# Side-chain requirements of a nanobody on the helical face of a glutaredoxin domain

A helical surface rich in alanine, glycine and proline offers a binder few large side chains to grip and few polar ones with which to fix its orientation. Such a site on a glutaredoxin domain-containing protein from Microbacterium was the target of the nanobody examined here. All complexes were computational models, and all binding outcomes were predictions drawn from them rather than measurements.

Target sequence: MSVVTVWTKPGCGPCAAVKTALTAAKVPFVERDLSAPDAAEDLKRFQRRGLASTPITEYSVKAVPGLLPSEIGEVIDLWRSDHHVEQT

Starting nanobody: QVQLQESGGGLVQTGGSLRLSCKASGRIISIIMTAWSRQAPGKQREFVASILWSDGSTYYSGSVKGRFTVSRDNAKETVYLQMNDLKPEDSAVYYCAALILYEDGGSPEYGHYWGRGTQVTVSS

Numbering is sequential along each chain and follows no antibody scheme. Every edit was made in the binder, and each variant was built on and compared with the best design so far, called the reference.

## The binding loops against the helical face

The first variant was p.Ile32Phe + p.His112Trp. In the starting design, Ile32 of CDR1 rested on target Ala21 and Ala24, while His112 of CDR3 lay against target Ser70 and Gly73 and hydrogen-bonded to Asp77. Predicted affinity diminished sharply versus the reference, and no reliable binding geometry emerged. Either larger ring may have crowded the target helices, but their effects could not be separated.

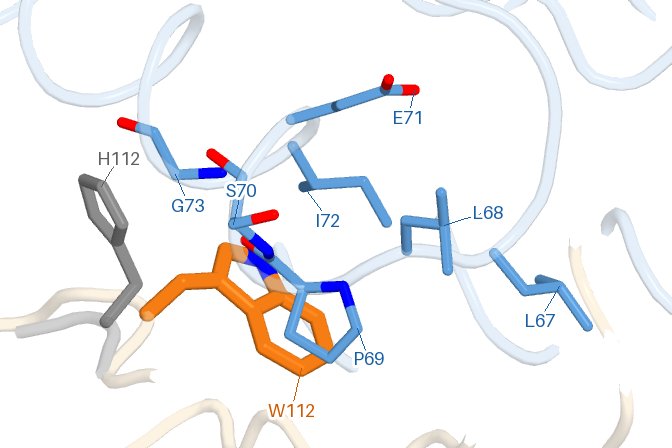
The p.His112Trp edit overlaid on the earlier design's pose near target Pro69, Ser70 and Gly73, with the old side chain gray, the new one orange and target residues blue. The close-ups each come from a single predicted structure, whose polar contacts are dashed; the description keeps to bonds found in a majority of the models.

The edit p.Ser30Arg replaced a CDR1 serine that had no persistent contact with the target. Computed affinity showed no appreciable departure from the reference, and the edit was not kept. The arginine only grazed target Ala24, apparently too lightly to matter.

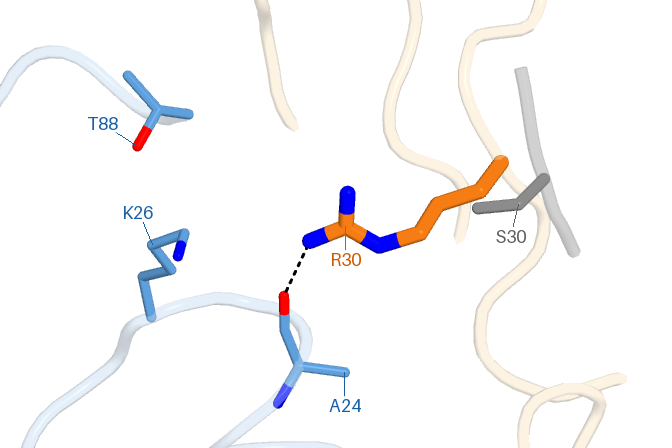
The p.Ser30Arg edit with target Ala24 and Lys26.

In p.Tyr59Phe + p.Tyr110Val, two tyrosines were exchanged. Tyr59 of CDR2 had covered target Gly13, Pro14, Ala17 and Leu67. Tyr110 of CDR3 had touched target Ala24, Ala25 and Arg80, hydrogen-bonding to the Ala24 backbone and, through its own backbone, to target Gln87. The predicted verdict was improved binding, and this variant became the reference. Phe59 kept the same partners, suggesting that the hydroxyl was dispensable on this nonpolar patch, whereas Val110 retained only target Ala25. These contacts did not explain the gain, and neither edit could be credited alone.

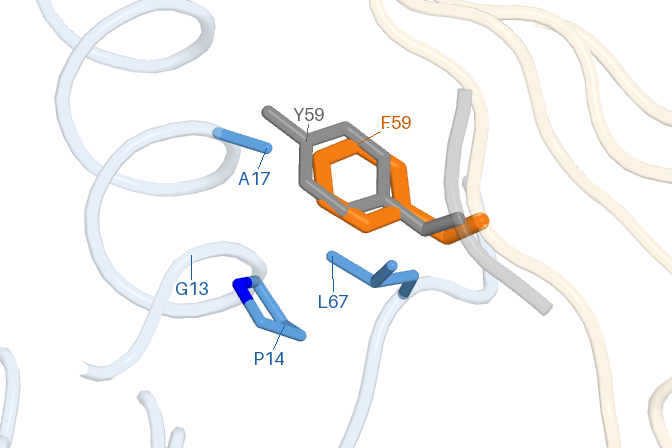
The p.Tyr59Phe edit with target Gly13, Pro14, Ala17 and Leu67.

The pair p.Ser107His + p.His112Phe altered a CDR3 serine that brushed target Gln87 and the histidine bonded to target Asp77. Modelled affinity stood far below that of the reference, and the binder could not be placed with confidence. Phenylalanine preserves a flat ring but lacks histidine's hydrogen-bonding nitrogens, a plausible source of the loss.

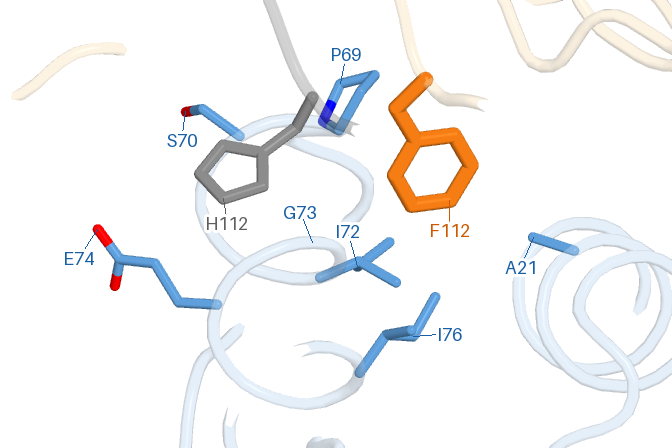
The p.His112Phe edit with target Ser70, Gly73 and Glu74.

With p.Phe59Pro, proline replaced the ring spanning target Gly13, Pro14, Ala17 and Leu67. This variant's expected affinity was much lower than the reference's. Pro59 reached only target Leu67. Since both tyrosine and phenylalanine had covered the whole patch, a broad side chain was probably needed, although proline may also have distorted the binder's backbone.

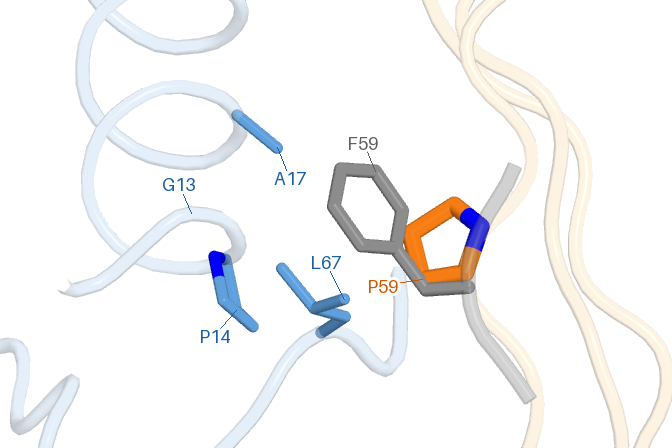
The p.Phe59Pro edit with target Gly13, Pro14, Ala17 and Leu67.

## CDR3 and the target helix beneath it

The variant p.Leu99Phe + p.Glu109Ile + p.His112Arg was confined to CDR3. Leu99 had leaned on target Ile76, Glu109 had skimmed target Arg80 and Gln87, and His112 had bonded to target Asp77. Affinity was predicted to be greatly diminished, and the model settled on no dependable complex. Arginine can pair with aspartate in principle, but offering a positive charge was evidently insufficient in this combination.

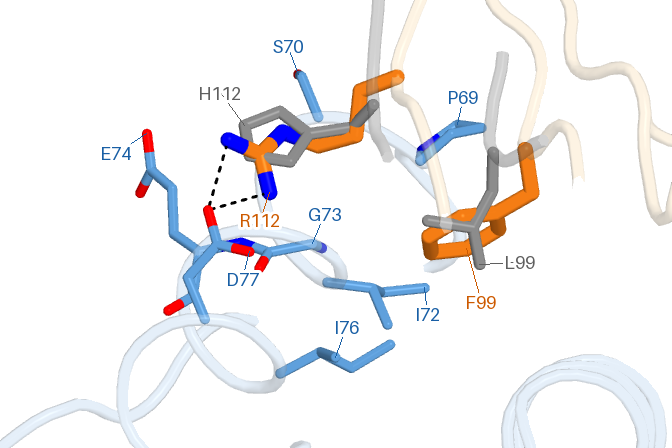
The p.His112Arg and p.Leu99Phe edits with target Gly73, Ile76 and Asp77.

In p.Ala98Val + p.Ser107Asp + p.His112Val, the same histidine changed alongside Ala98 and Ser107, which lightly touched target Pro69 and Gln87, respectively. Computed affinity showed a steep decline from the reference, with no trustworthy arrangement of the chains. Valine's short, nonpolar side chain could not have maintained the bond to target Asp77, though the other edits may have contributed.

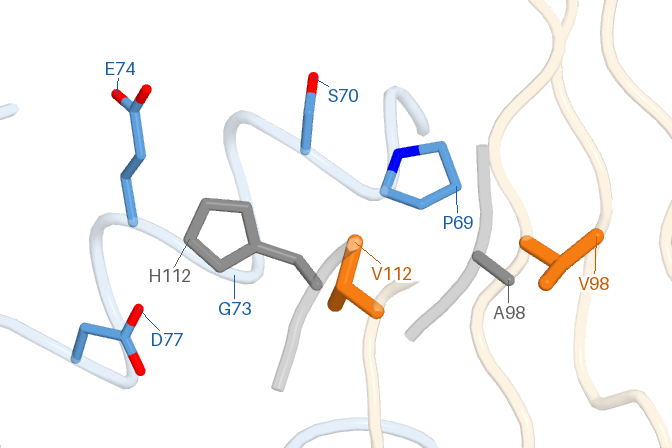
The p.His112Val and p.Ala98Val edits with target Pro69, Gly73 and Asp77.

The pair p.Ser107Tyr + p.His112Phe again replaced the serine near target Gln87 and the histidine over target Ser70, Gly73 and Asp77. The predicted verdict was severely reduced binding, and the interface was left undefined. Phe112 had now fared alike with different residues at the peripheral position 107, making the histidine's removal the likelier cause.

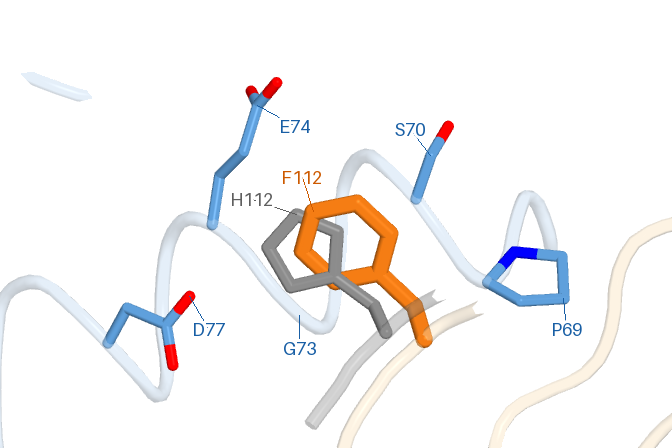
The p.His112Phe edit with target Ser70, Gly73 and Asp77.

The edits p.Ile32Thr + p.Leu99Val + p.Ser107Asn involved Ile32, which in this reference met target Ala21, Ala24 and Ala25, Leu99 on target Ile76, and Ser107 near target Gln87. Modelled affinity stood far below that of the reference, and no new contacts could be assigned. The shorter valine may have failed to reach target Ile76, but no edit was isolated.

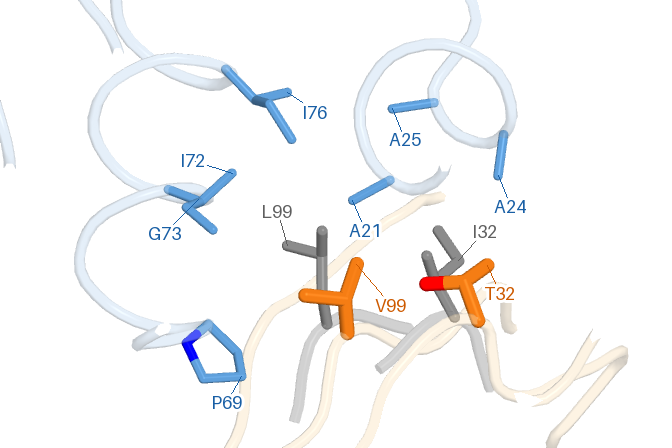
The p.Leu99Val and p.Ile32Thr edits with target Ala21, Ala24, Ala25 and Ile76.

## CDR1 and the alanine-rich helix

The single edit p.Met33Leu changed a methionine that stretched across target Ala17, Leu67 and Pro69. This variant's expected affinity was higher, and it became the reference. Leu33 kept only target Pro69, so wider contact was not the explanation. Leucine is similarly hydrophobic but less flexible than methionine, and may have given up less freedom on binding.

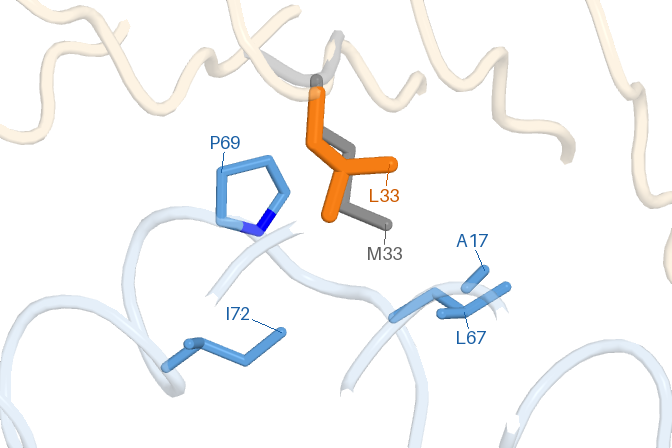
The p.Met33Leu edit with target Ala17, Leu67 and Pro69.

Next came p.Ser30Arg + p.Ile32Thr + p.Thr34Ser. Ser30 had lacked a stable partner, Ile32 had covered target Ala21, Ala24 and Ala25, and Thr34 had just reached target Pro69. Predicted affinity improved over the reference, and all three edits were carried forward. Arg30 now lay against target Ala24 and hydrogen-bonded to its backbone, while Thr32 and Ser34 preserved their predecessors' contacts. Binder Leu33 and Leu52 also gained target Ala21, and binder Leu101 gained target Ala25. Because Arg30 alone had made little difference in the starting design, its smaller neighbors may have let the loop settle where the arginine could engage.

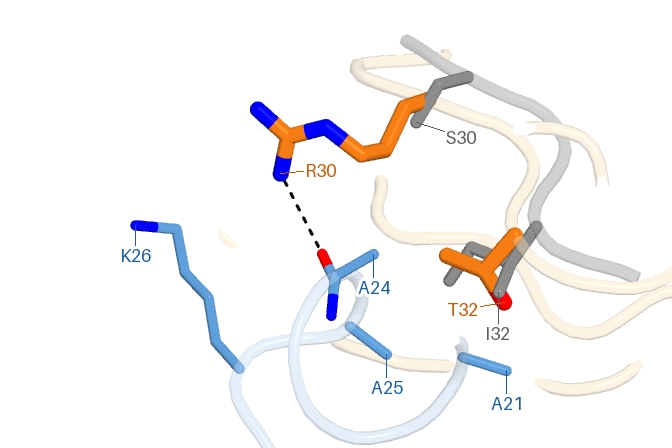
The p.Ile32Thr and p.Ser30Arg edits with target Ala21, Ala24 and Ala25.

## The surroundings of target Pro69

In p.Ser54His + p.Ala97Tyr + p.His112Tyr, the residues replaced were a CDR2 serine grazing target Thr20, an alanine against target Pro69, and the histidine bonded to target Asp77. Computed affinity showed a large decline from the reference, without a credible bound geometry. Tyrosine probably needed more room than the methyl group at position 97 had occupied, and at position 112 its hydroxyl would lie farther out than histidine's nitrogens.

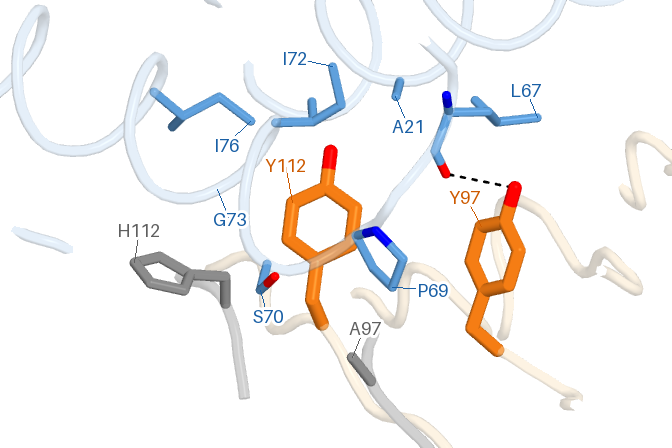
The p.His112Tyr and p.Ala97Tyr edits with target Pro69, Ser70 and Gly73.

The variant p.Ala35Met + p.Ser54Thr + p.Leu99Ala changed another alanine on target Pro69, the serine near target Thr20, and the leucine on target Ile76. The predicted verdict was greatly reduced binding, and the binder's position became uncertain. Crowding at the proline and a gap beside the isoleucine were both plausible, since close packing tolerates neither excess nor missing volume well.

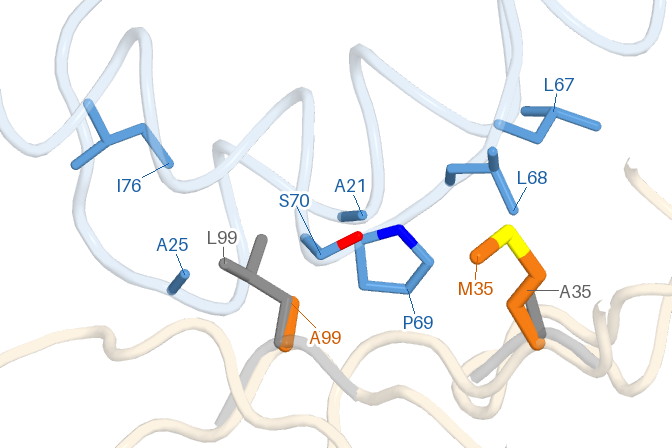
The p.Ala35Met and p.Leu99Ala edits overlaid on the earlier design's pose, with target Pro69 and Ile76.

With p.Thr32Phe + p.His112Phe, phenylalanine replaced both the threonine on target Ala21, Ala24 and Ala25 and the histidine on target Ser70, Gly73 and Asp77. Modelled affinity stood far below that of the reference, and no reliable complex was obtained. As in the first variant, bulk at position 32 could not be distinguished from loss of the histidine as the cause.

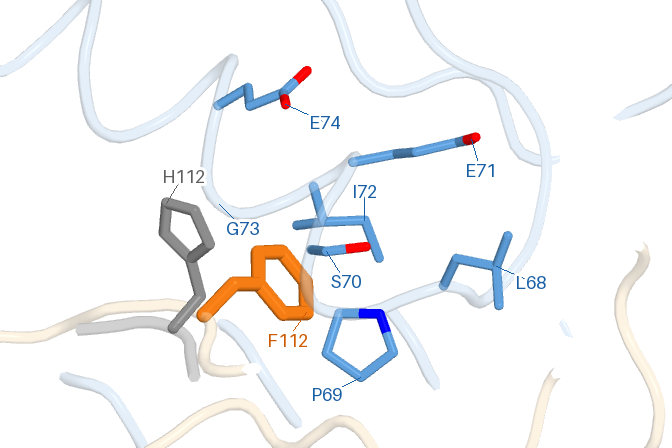
The p.His112Phe edit overlaid on the earlier design's pose, with target Pro69, Ser70 and Gly73.

## CDR2 and the flanks of the interface

The pair p.Ser34Asn + p.Leu52Phe altered Ser34, in marginal contact with target Pro69, and Leu52, seated on target Ala17, Thr20 and Ala21. Expected affinity for the target was much lower than the reference's, and the new contacts could not be determined. A rigid ring may have fitted this helix less well than leucine, or asparagine may have disturbed CDR1.

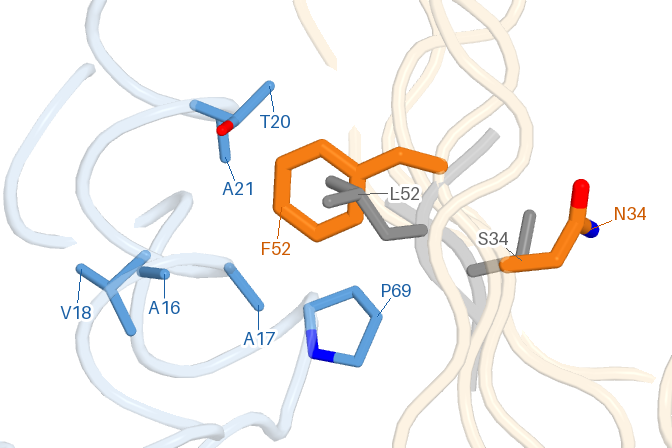
The p.Leu52Phe and p.Ser34Asn edits with target Ala17, Thr20, Ala21 and Pro69.

In p.Ser50Arg + p.Leu101Phe, the original serine had adjoined target Leu67, and the leucine had rested on target Ala25 and Lys26. Predicted affinity diminished heavily versus the reference, leaving no convincing placement. A long, charged arginine would be costly to bury beside a target leucine, although the added bulk at position 101 was another possible cause.

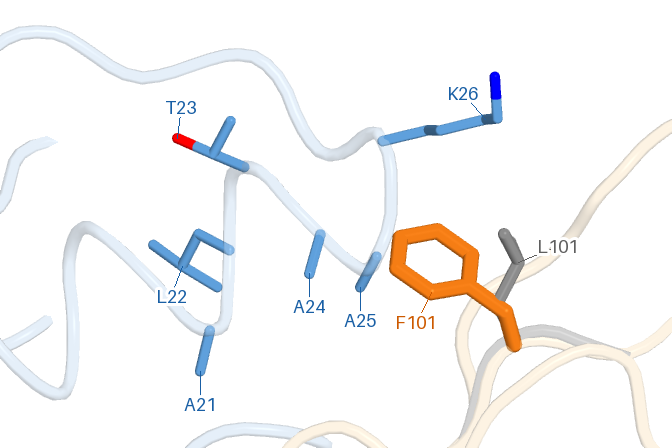
The p.Leu101Phe edit overlaid on the earlier design's pose, with target Ala25 and Lys26.

The edits p.Leu33Val + p.Leu52Val shortened Leu33, which bridged target Ala21 and Pro69, and Leu52, which met target Ala17, Thr20 and Ala21. Computed affinity showed a steep decline from the reference, and the mode of binding was unresolved. Valine is hydrophobic but branches nearer the backbone, so reach and shape probably mattered at one or both positions.

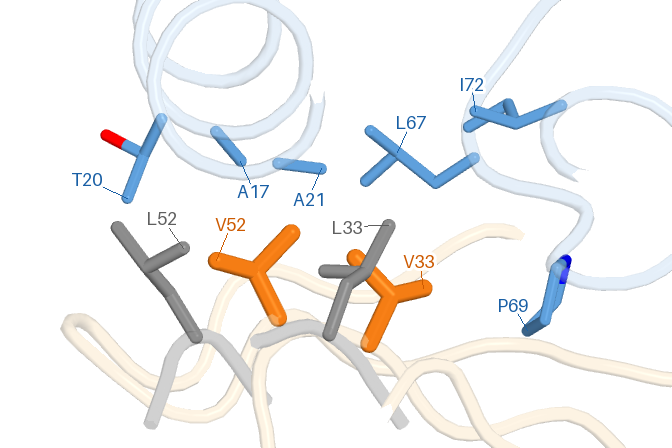
The p.Leu33Val and p.Leu52Val edits with target Ala17, Thr20, Ala21 and Pro69.

The variant p.Phe59Tyr + p.Leu101Glu + p.Val110Tyr restored both starting tyrosines and introduced a glutamate. Phe59 had covered target Gly13, Pro14, Ala17 and Leu67, and Leu101 had touched target Ala25 and Lys26. Val110 by now sat among target Ala25, Val27, Ile76 and Arg80, its backbone hydrogen-bonded to that arginine. The predicted verdict was reduced binding. Tyr59 kept the same partners, but Glu101 made no lasting contact and Tyr110 retained only target Ala25 and Ile76. Binder Arg30 lost target Ala24 and binder Thr32 lost target Ala25, although binder Leu99 gained target Pro69 and Ile72. This pattern implicated positions 101 and 110 more than 59, without separating them.

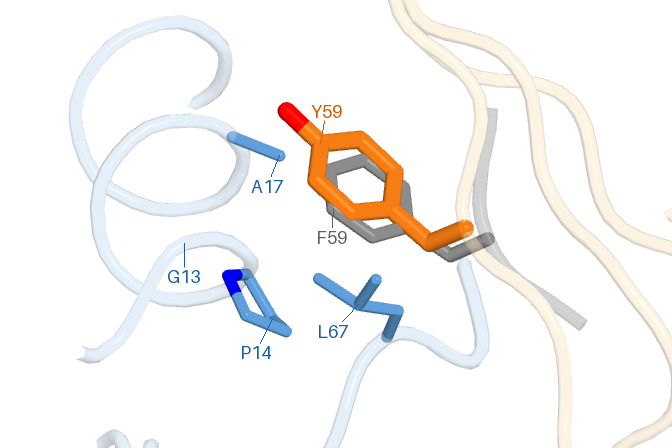
The p.Phe59Tyr edit with target Gly13, Pro14, Ala17 and Leu67.

The edit p.Thr32Val exchanged a hydroxyl for a methyl group in the residue lying on target Ala21, Ala24 and Ala25. Modelled affinity stood below that of the reference. Val32 lost target Ala25, binder Arg30 lost its hydrogen bond and packing with target Ala24, and binder Leu33 left target Ala21, while binder Leu99 again gained target Pro69 and Ile72. Threonine had formed no hydrogen bond with the target, so its advantage over the similarly sized valine may have lain in positioning CDR1.

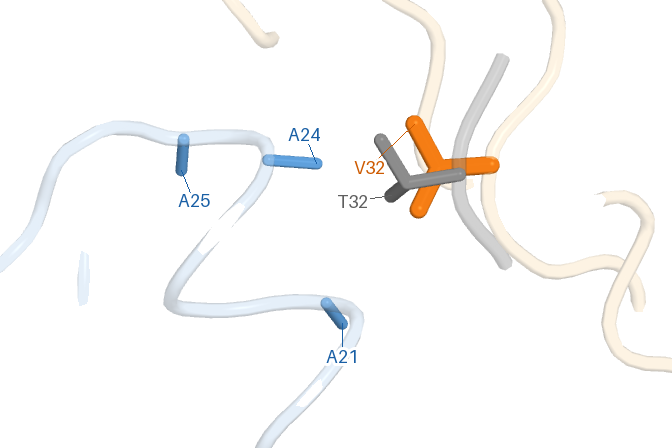
The p.Thr32Val edit with target Ala21, Ala24 and Ala25.

## The interface as a whole

The best design carried p.Ser30Arg + p.Ile32Thr + p.Met33Leu + p.Thr34Ser + p.Tyr59Phe + p.Tyr110Val. Its predicted binding was far better than that of the starting nanobody, and its interface was modelled with confidence.

Final nanobody: QVQLQESGGGLVQTGGSLRLSCKASGRIIRITLSAWSRQAPGKQREFVASILWSDGSTFYSGSVKGRFTVSRDNAKETVYLQMNDLKPEDSAVYYCAALILYEDGGSPEVGHYWGRGTQVTVSS

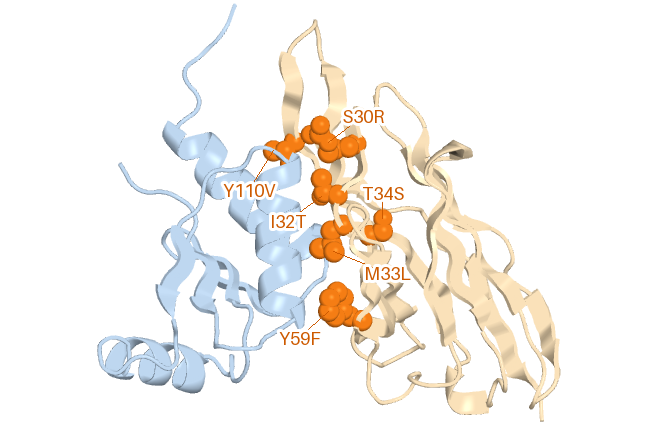
The final complex, with the target pale blue, the binder pale orange and side chains that differ from the start as orange spheres.

The predictions favored a closely fitted, largely nonpolar binder surface. Position 59 called for an aromatic ring over target Gly13, Pro14, Ala17 and Leu67, and position 33 for leucine rather than methionine beside target Pro69. Leucines at 52, 99 and 101, valine at 110, alanines at 35 and 97, and serine at 50 extended the packing, although evidence for them came only from combined edits. Framework Phe47 and Trp114 also touched the target but were never varied.

The favored polar contacts joined binder His112 to target Asp77, binder Arg30 to the backbone of target Ala24, and binder Glu109 to target Arg80 in a salt bridge. Position 32 preferred threonine to valine despite facing alanines. Every variant lacking His112 was predicted to bind far worse, though none changed it alone. On these predictions, a binder should keep that histidine and avoid proline at 59. More tentatively, it should avoid bulky residues against target Pro69 or the alanine-rich helix, shortened interface leucines, and charges at positions 50 and 101.